# A nanobody against the quinol monooxygenase YgiN

The nanobody covered a surface of the bacterial quinol monooxygenase YgiN where helices meet β-strands. The helices presented methionines, aromatic rings and several charged side chains, while the strands contributed small hydrophobic residues bordered by polar ones. Every structure and outcome described here was computed, and none was measured in an assay.

Target sequence: MVTVVAKVVANKNSIEAVKAELLKLVAPTRKEAGCIEYRLHQDNTDPATFIFYENWESMEHLGQHMESPHFKAYIAAVDGLVADKTVHLMTEL

Starting nanobody: QVQLQESGGGLVQAGDSLRLSCTTSGSTSNIKMMGWFRQAPGEEREFGASIFGDEPLKYADSVKGRFTISRDNAKNTVYLQMNSLKAEDTAVYYCAADRFYPPPGGDNYDYWGQGTQVTVSS

In silico complex, binder last:
């Protein structure tokens, strides 16, 4: 099982545009082979901060997700709209 | 800022092996994904391999089974082990790096090296 935590911070002028693009990812991603869990969160005090919590069956499934039309569309649509992006590949302790 | 420096290119014969290295410097603690691309003269740059963390993520079909990507995070270095080289592997090889996880075969990596020449003669 592969665990990913990804944080996206929108530019102040782009919060709603980024949120809309991130929400578009959820349903198609949950339908992908090997997607165990895919949940999007917004920070309760900083509305520009969004976090994905992801669990995948394998690195191969994660790689297929990253090549998917919906993931590529998201990357293109938020280009220039995000202030910060971080990602963590994680092992549960 | 992150800088990438490729090394290990050269002239080899078909069937030979070669290992490329790419060392990252600067603000490297947040580099999460790295990849190798190549560009032959007159051709578009094409994807070779990618690694996320220290786990290989994807290989192009043209190199699968012959090339192996690996990473030594302690040395801030990614490697491309190239076995069974063919004349069609002749290209400039570029290292790429990103702080996020862009599409592995795309051009959305934030940082690119200047390239190292690999020439495979028959």
């Amino acid at each position: 099982m592969v665990t990913v935590v990804a944080k996206v911070v929108a530019n102040k002028n782009s919060i709603e545009a980024v949120k809309a693009e991130l929400l578009k990812l959820v349903a198609p991603t949950r339908k992908e082979a090997g997607c165990i869990e895919y949940r999007l969160h917004q920070d309760n005090t900083d509305p520009a901060t969004f976090i994905f919590y992801e669990n995948w069956e394998s690195m191969e499934h994660l790689g297929q997700h990253m090549e998917s039309p919906h993931f590529k569309a998201y990357i293109a649509a938020v280009d220039g709209l995000v202030a910060d992006k971080t990602v963590h590949l994680m092992t549960e302790l | 800022q992150v800088q990438l420096q490729e090394s290990g290119g050269g002239l080899v014969q078909a069937g030979d092996s070669l290992r490329l290295s790419c060392t990252t410097s600067g603000s490297t603690s947040n580099i999460k994904m790295m990849g190798w691309f190549r560009q032959a003269p007159g051709e578009e740059r094409e994807f070779g391999a990618s690694i996320f963390g220290d786990e290989p993520l994807k290989y192009a079909d043209s190199v699968k089974g012959r090339f192996t990507i690996s990473r030594d995070n302690a040395k801030n270095t990614v490697y491309l082990q190239m076995n069974s080289l063919k004349a069609e592997d002749t290209a400039v090889y570029y290292c790429a790096a990103d702080r996020f996880y862009p599409p592995p075969g795309g051009d959305n990596y934030d940082y690119w090296g200047q390239g190292t020449q690999v020439t495979v003669s028959s």

Residues are numbered sequentially along each chain, not by an antibody numbering scheme. In the starting model, the binder's CDR1 touched target Met66, Val87 and His88. CDR2 lay along the helical stretch from target Met59 to Glu67 and reached Val87 and Leu89, while CDR3 spanned the strands and the helical surface from Met66 to Ile75. Each variant carried one binder substitution and was compared with the incumbent, the leading design at that point, which stayed in place unless outperformed.

Variant 1. Pro103→Ala, in CDR3, was predicted to weaken binding greatly. The proline had rested against target Phe71, Lys72 and Ile75, and the alanine variant could not be placed reliably on the target. Alanine offers less nonpolar surface and lacks the ring that restrains the backbone, and either loss could have mattered.

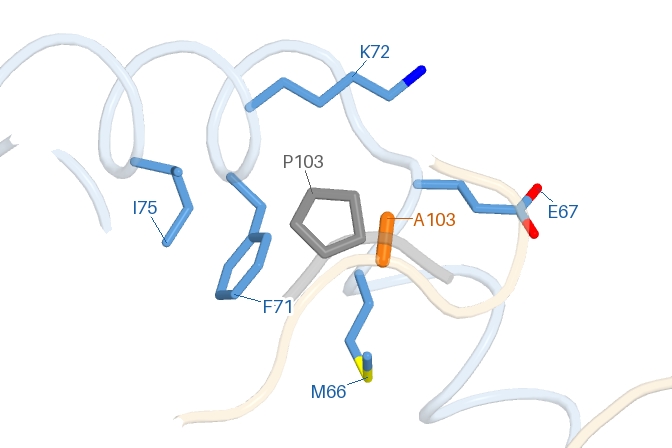
Pro103→Ala near target Phe71, Lys72 and Ile75, with the old side chain in gray, the new one in orange and target residues in blue. These views use one predicted model apiece and draw its polar contacts as dashes; only those that persist from model to model count as bonds in the text.

Variant 2. Phe52→Tyr, in CDR2, was strongly disfavored by the calculation. The phenylalanine had occupied a hydrophobic patch formed by target Met59, Leu62, Val87 and Leu89, and with tyrosine the binding mode became uncertain. A hydroxyl is costly to bury without a hydrogen-bond partner, and these side chains probably offered neither a good partner nor spare room.

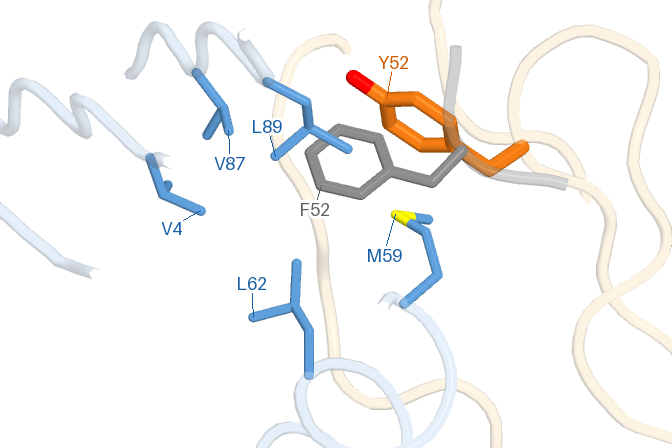
Phe52→Tyr beside target Met59, Leu62, Val87 and Leu89.

Variant 3. For Pro103→Leu, the predicted effect was large and negative. No dependable model of the complex emerged to show whether leucine could take over the contacts with target Phe71, Lys72 and Ile75. Since a larger nonpolar residue failed just as a smaller one had, proline's shape or rigidity seemed more important than hydrophobicity alone.

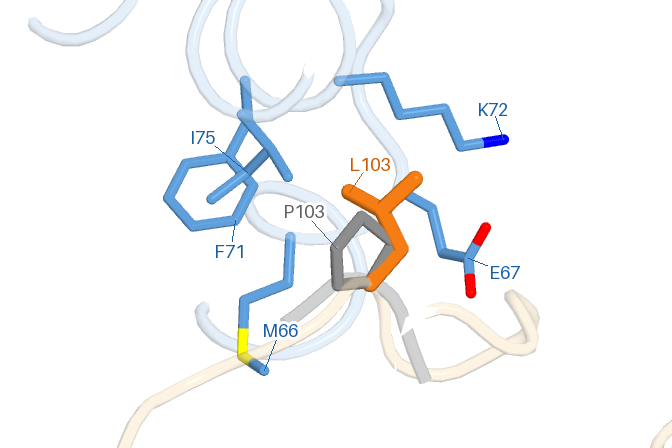
Pro103→Leu laid onto the earlier design's pose, near target Phe71, Lys72 and Ile75.

Variant 4. Leu57→Asn, in CDR2, underperformed badly in silico. The leucine had lain against target Gly63 and Met66, where the glycine's missing side chain allows a close approach to the helix. The variant's position on the target was unresolved, but a polar amide plausibly made a poor cover for this nonpolar spot.

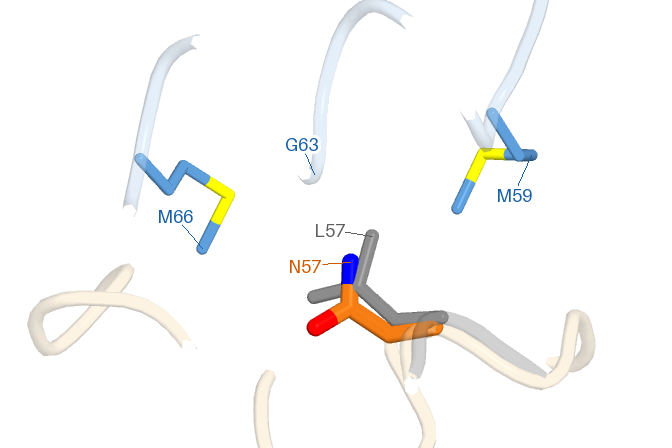
Leu57→Asn laid onto the earlier design's pose, near target Met59, Gly63 and Met66.

Variant 5. With Phe100→Trp in CDR3, the nanobody was expected to be a much weaker binder. Tryptophan kept the contacts with target Ala6, Lys85, Thr86 and Val87, reached Val8, Phe71, Tyr74 and Ile75, and hydrogen-bonded to the Thr86 backbone. Binder Arg99 and Asp110 also gained salt bridges to target Asp84 and Lys85. The losses included binder Lys32's hydrogen bond to target His88 and binder Leu57's contact with Gly63. These changes did not readily explain the result, and a broader set of contacts was evidently no guarantee of a better design.

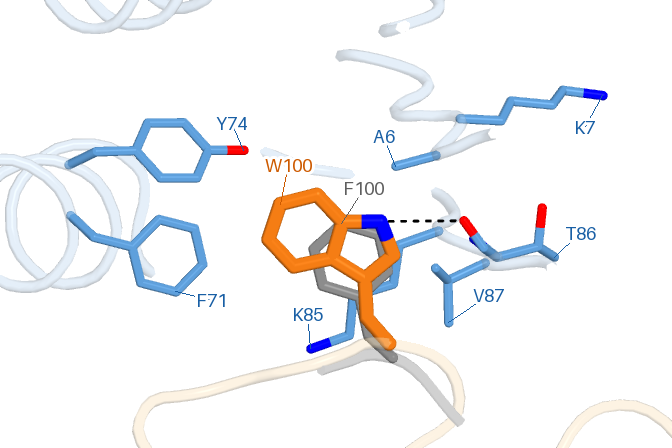
Phe100→Trp among target Ala6, Phe71, Tyr74, Lys85, Thr86 and Val87.

Variant 6. Lys58→Leu, in CDR2, was predicted to strengthen binding and became the incumbent. The lysine's salt bridge with target Glu67 gave way to a leucine contact with Gly63. Elsewhere, binder Lys64 formed a salt bridge with target Glu60, and binder Tyr101 now met Lys85 and Thr86, while binder Lys32 lost its hold on Val87 and His88. Exposed salt bridges often contribute little because water competes for both charges, which may explain why this one was expendable. With so much shifting, the source of the gain was unclear.

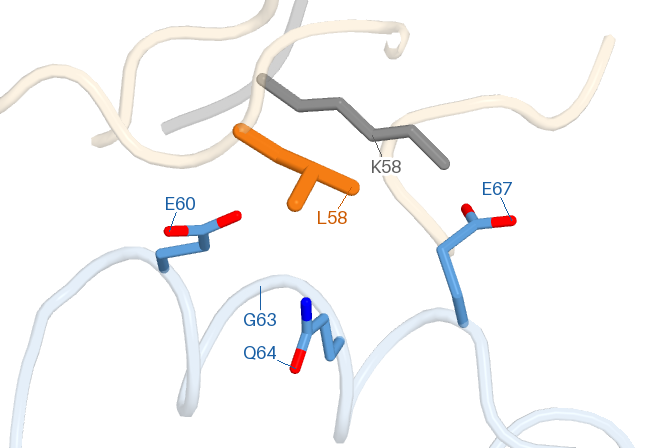
Lys58→Leu beside target Glu60, Gly63, Gln64 and Glu67.

Variant 7. The calculation heavily disfavored Met33→Tyr, in CDR1. Both side chains touched target Met66. Binder Leu58 gained contact with target Glu67, and Phe100 with Asp84 and Lys85, but binder Tyr101 lost the hydrogen bond it made to the Val87 backbone in the incumbent. A rigid ring in place of a flexible methionine may have disturbed the neighboring CDR3.

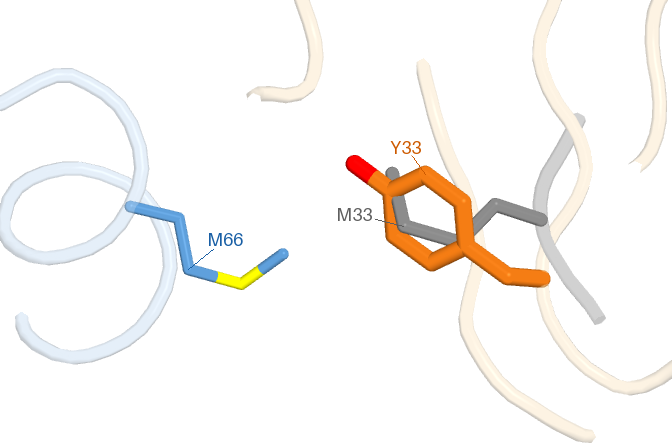
Met33→Tyr next to target Met66.

Variant 8. Phe52→Arg was predicted to weaken binding severely. In the incumbent, the phenylalanine sat against target Met66, Val87 and Leu89, whereas the arginine variant found no convincing fit. Burying a charge there would be expensive, and together with the tyrosine result this suggested a patch intolerant of added polarity or length.

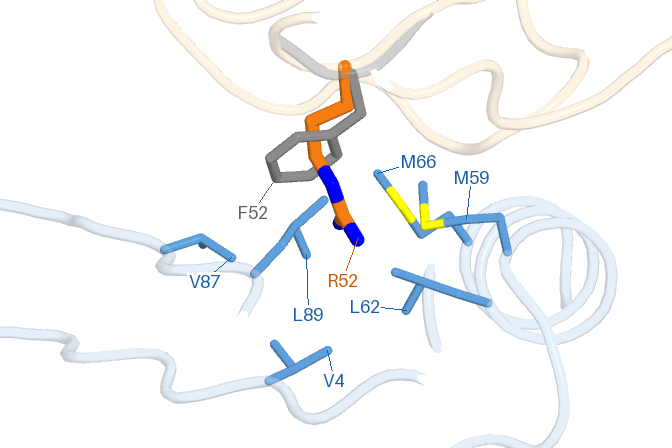
Phe52→Arg laid onto the earlier design's pose, near target Met66, Val87 and Leu89.

Variant 9. Leu58→Arg had an essentially neutral predicted effect, so leucine was retained. Arginine kept the contact with target Gly63 and also touched Glu67. Binder Lys32 regained Val87 and His88, while the Lys64 salt bridge and Tyr101's contacts with target Lys85 and Thr86 disappeared. Because arginine matched leucine, removing a positive charge was unlikely to explain the earlier gain. The feature they shared, and lysine lacked, was contact with Gly63.

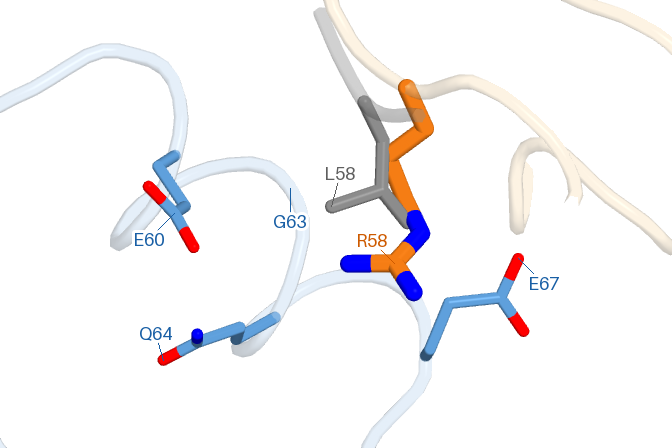
Leu58→Arg beside target Glu60, Gly63, Gln64 and Glu67.

Variant 10. Tyr101→His, in CDR3, underperformed in silico. The incumbent's tyrosine lay against target Lys85, Thr86 and Val87 and hydrogen-bonded to the Val87 backbone. Histidine touched Met66 and Phe71 instead and made no such bond, presumably because it was too short. New contacts from binder Phe100 to target Lys85 and from Pro103 to Ile75 did not make up the difference.

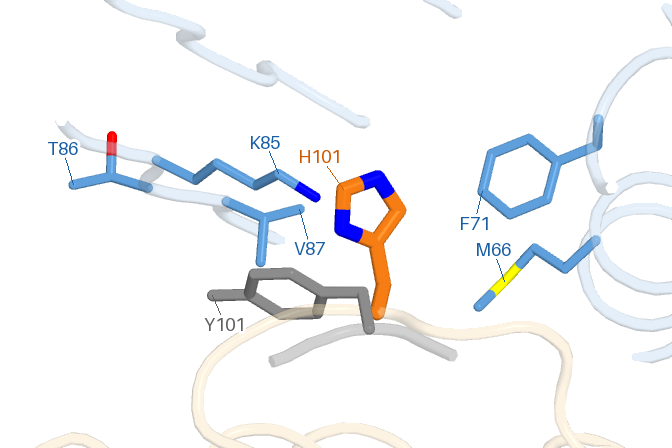
Tyr101→His among target Met66, Phe71, Lys85, Thr86 and Val87.

Variant 11. Pro56→Arg, in CDR2, had a strongly negative predicted effect. The proline had only grazed target Met59, yet without it the complex could not be modelled with confidence. So slight a contact hardly explained this. Proline may have shaped the loop between binder Phe52 and Leu57, or arginine may have been hard to accommodate.

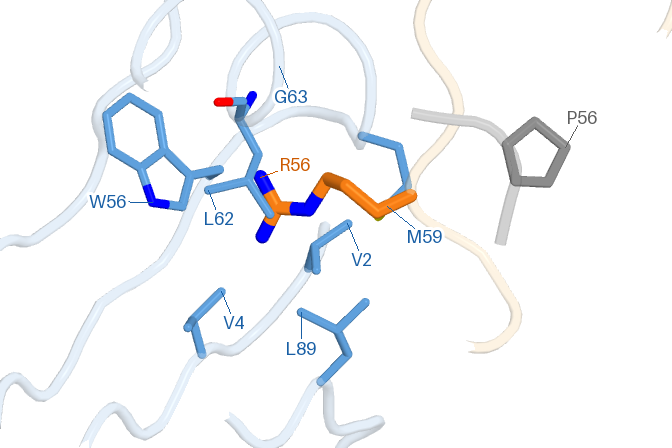
Pro56→Arg laid onto the earlier design's pose, near target Met59, Leu62 and Leu89.

Variant 12. Pro104→Met, in CDR3, was expected to yield a far weaker binder. The proline had nestled against target Met66 and Glu67, and the methionine variant had no well-defined placement. Methionine preserves nonpolar character, so the likelier problems were its length and the loss of backbone restraint in a run of prolines.

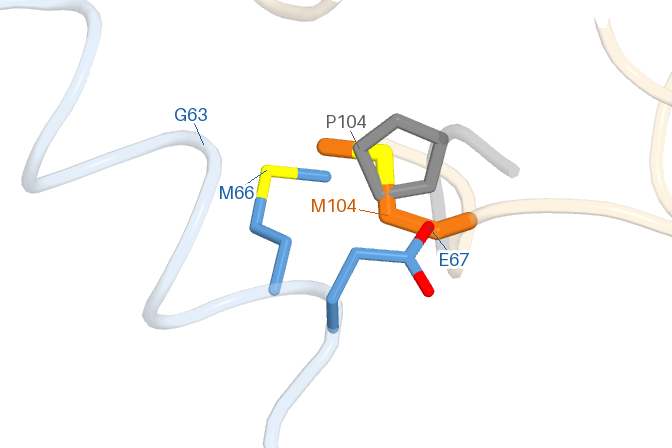
Pro104→Met beside target Gly63, Met66 and Glu67.

Variant 13. Pro103→Tyr fell far short of the incumbent in silico. Proline had touched target Phe71 and Lys72, but tyrosine kept only Lys72, although binder Leu58 picked up Glu67. Small, branched and aromatic replacements had now all been disfavored, supporting the inference that proline's compact ring held this part of the loop against Phe71.

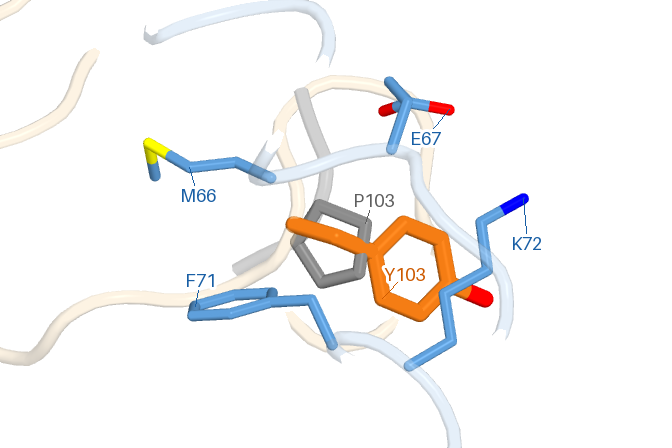
Pro103→Tyr near target Glu67, Phe71 and Lys72.

Variant 14. Pro104→Arg was sharply disfavored by the calculation. Although the proline had contacted the acidic target Glu67 as well as Met66, a positive charge here produced no trustworthy binding mode. As with methionine, a long, flexible side chain was apparently no substitute for a short, rigid ring.

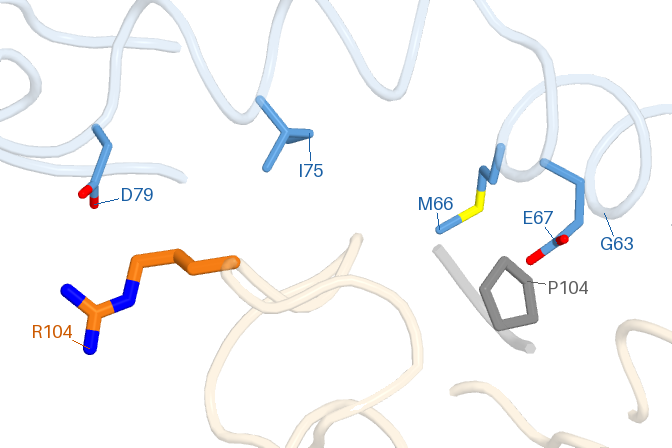
Pro104→Arg laid onto the earlier design's pose, near target Met66, Glu67 and Ile75.

Variant 15. The predicted effect of Tyr101→Val was negative and large. Valine touched target Met66 and Val87 but lost Lys85, Thr86 and the hydrogen bond to the Val87 backbone. Binder Phe100 and Pro103 gained the same contacts as in the histidine variant. Valine's poorer showing suggested that the site needed both reach and a polar group.

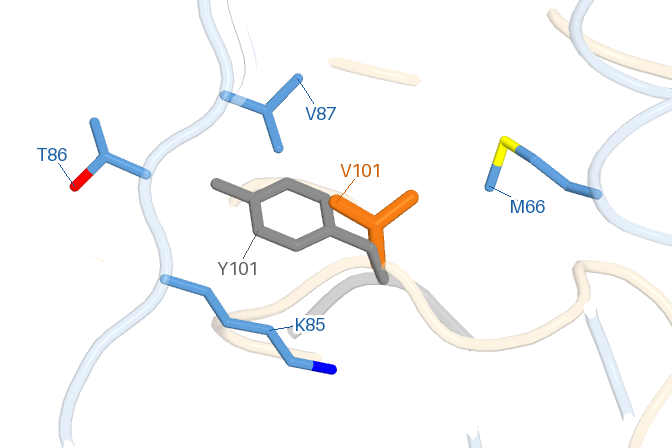
Tyr101→Val among target Met66, Lys85, Thr86 and Val87.

Variant 16. Gly105→Ser, in CDR3, outperformed the incumbent in silico and replaced it. Serine preserved glycine's backbone hydrogen bond to target Glu67 and added a side-chain bond to the same residue. A small hydroxyl donor suits a carboxylate and may have steadied the loop. Binder Lys32 also recovered Val87 and His88, while Leu58 left target Gly63, showing that this contact was not essential. Binder Tyr101 moved off Lys85 and Thr86 and was again hydrogen-bonded to target Glu54, as in the starting model.

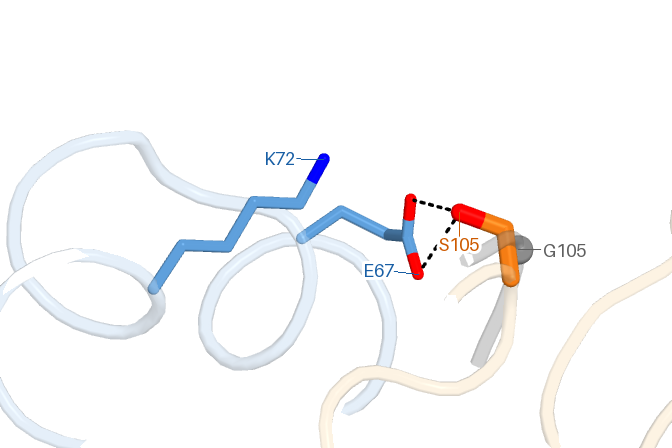
Gly105→Ser beside target Glu67 and Lys72.

Variant 17. Leu57→His was predicted to weaken binding substantially. In the new incumbent, leucine covered target Met59, Leu62, Gly63 and Met66, and with histidine no reliable arrangement was found. Like asparagine, a polar imidazole probably matched this hydrophobic face poorly.

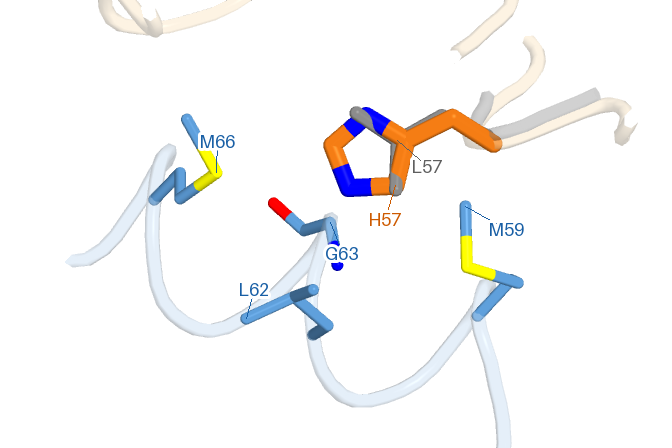
Leu57→His laid onto the earlier design's pose, near target Met59, Leu62, Gly63 and Met66.

Variant 18. Tyr101→Phe was expected to make a much weaker binder. The tyrosine had contacted target Val4, Ala6, Glu54, Met66 and Val87, with a hydrogen bond to Glu54, but phenylalanine retained only Met66 and Val87. Binder Lys32 lost Val87 and His88, while Leu58 regained Gly63. Only the hydroxyl had been removed, which suggested that it anchored the ring, consistent with the loss of hydrogen bonding in the histidine and valine variants.

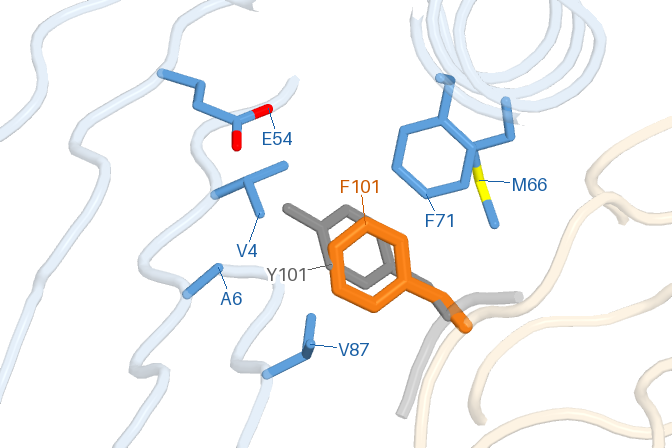
Tyr101→Phe among target Val4, Ala6, Glu54, Met66 and Val87.

The best design overall carried Lys58→Leu and Gly105→Ser. It was predicted to bind far more strongly than the starting nanobody, and its interface was modelled with confidence.

Final nanobody: QVQLQESGGGLVQAGDSLRLSCTTSGSTSNIKMMGWFRQAPGEEREFGASIFGDEPLLYADSVKGRFTISRDNAKNTVYLQMNSLKAEDTAVYYCAADRFYPPPSGDNYDYWGQGTQVTVSS

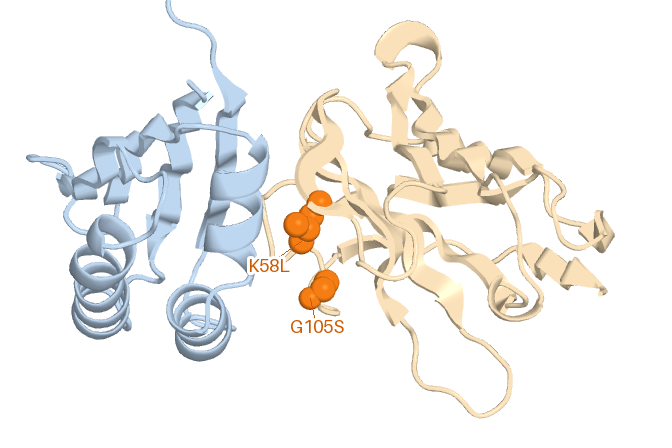
The whole final complex, with the target in pale blue, the binder in pale orange and the side chains that differ from the start as orange spheres.

The predictions favored nonpolar cover for the target's hydrophobic surface: binder Phe52 against Met59, Leu62, Val87 and Leu89, Leu57 along the helix at Gly63, Met33 against Met66, and Phe100 on the strands at Ala6 and Lys85 to Val87. They also favored prolines at binder positions 103 and 104, facing the helical surface from Met66 to Ile75, and at position 56 in CDR2.

Polar groups were favored where they had a partner, with binder Tyr101 bonding to target Glu54 and Ser105 to Glu67. Binder position 58 was more permissive, with leucine favored over lysine and arginine about as good as leucine. The changes to avoid, by these calculations, were polar or charged side chains at positions 52 and 57, bulkier ones at 33 and 100, replacement of those prolines, and loss of the Tyr101 hydroxyl.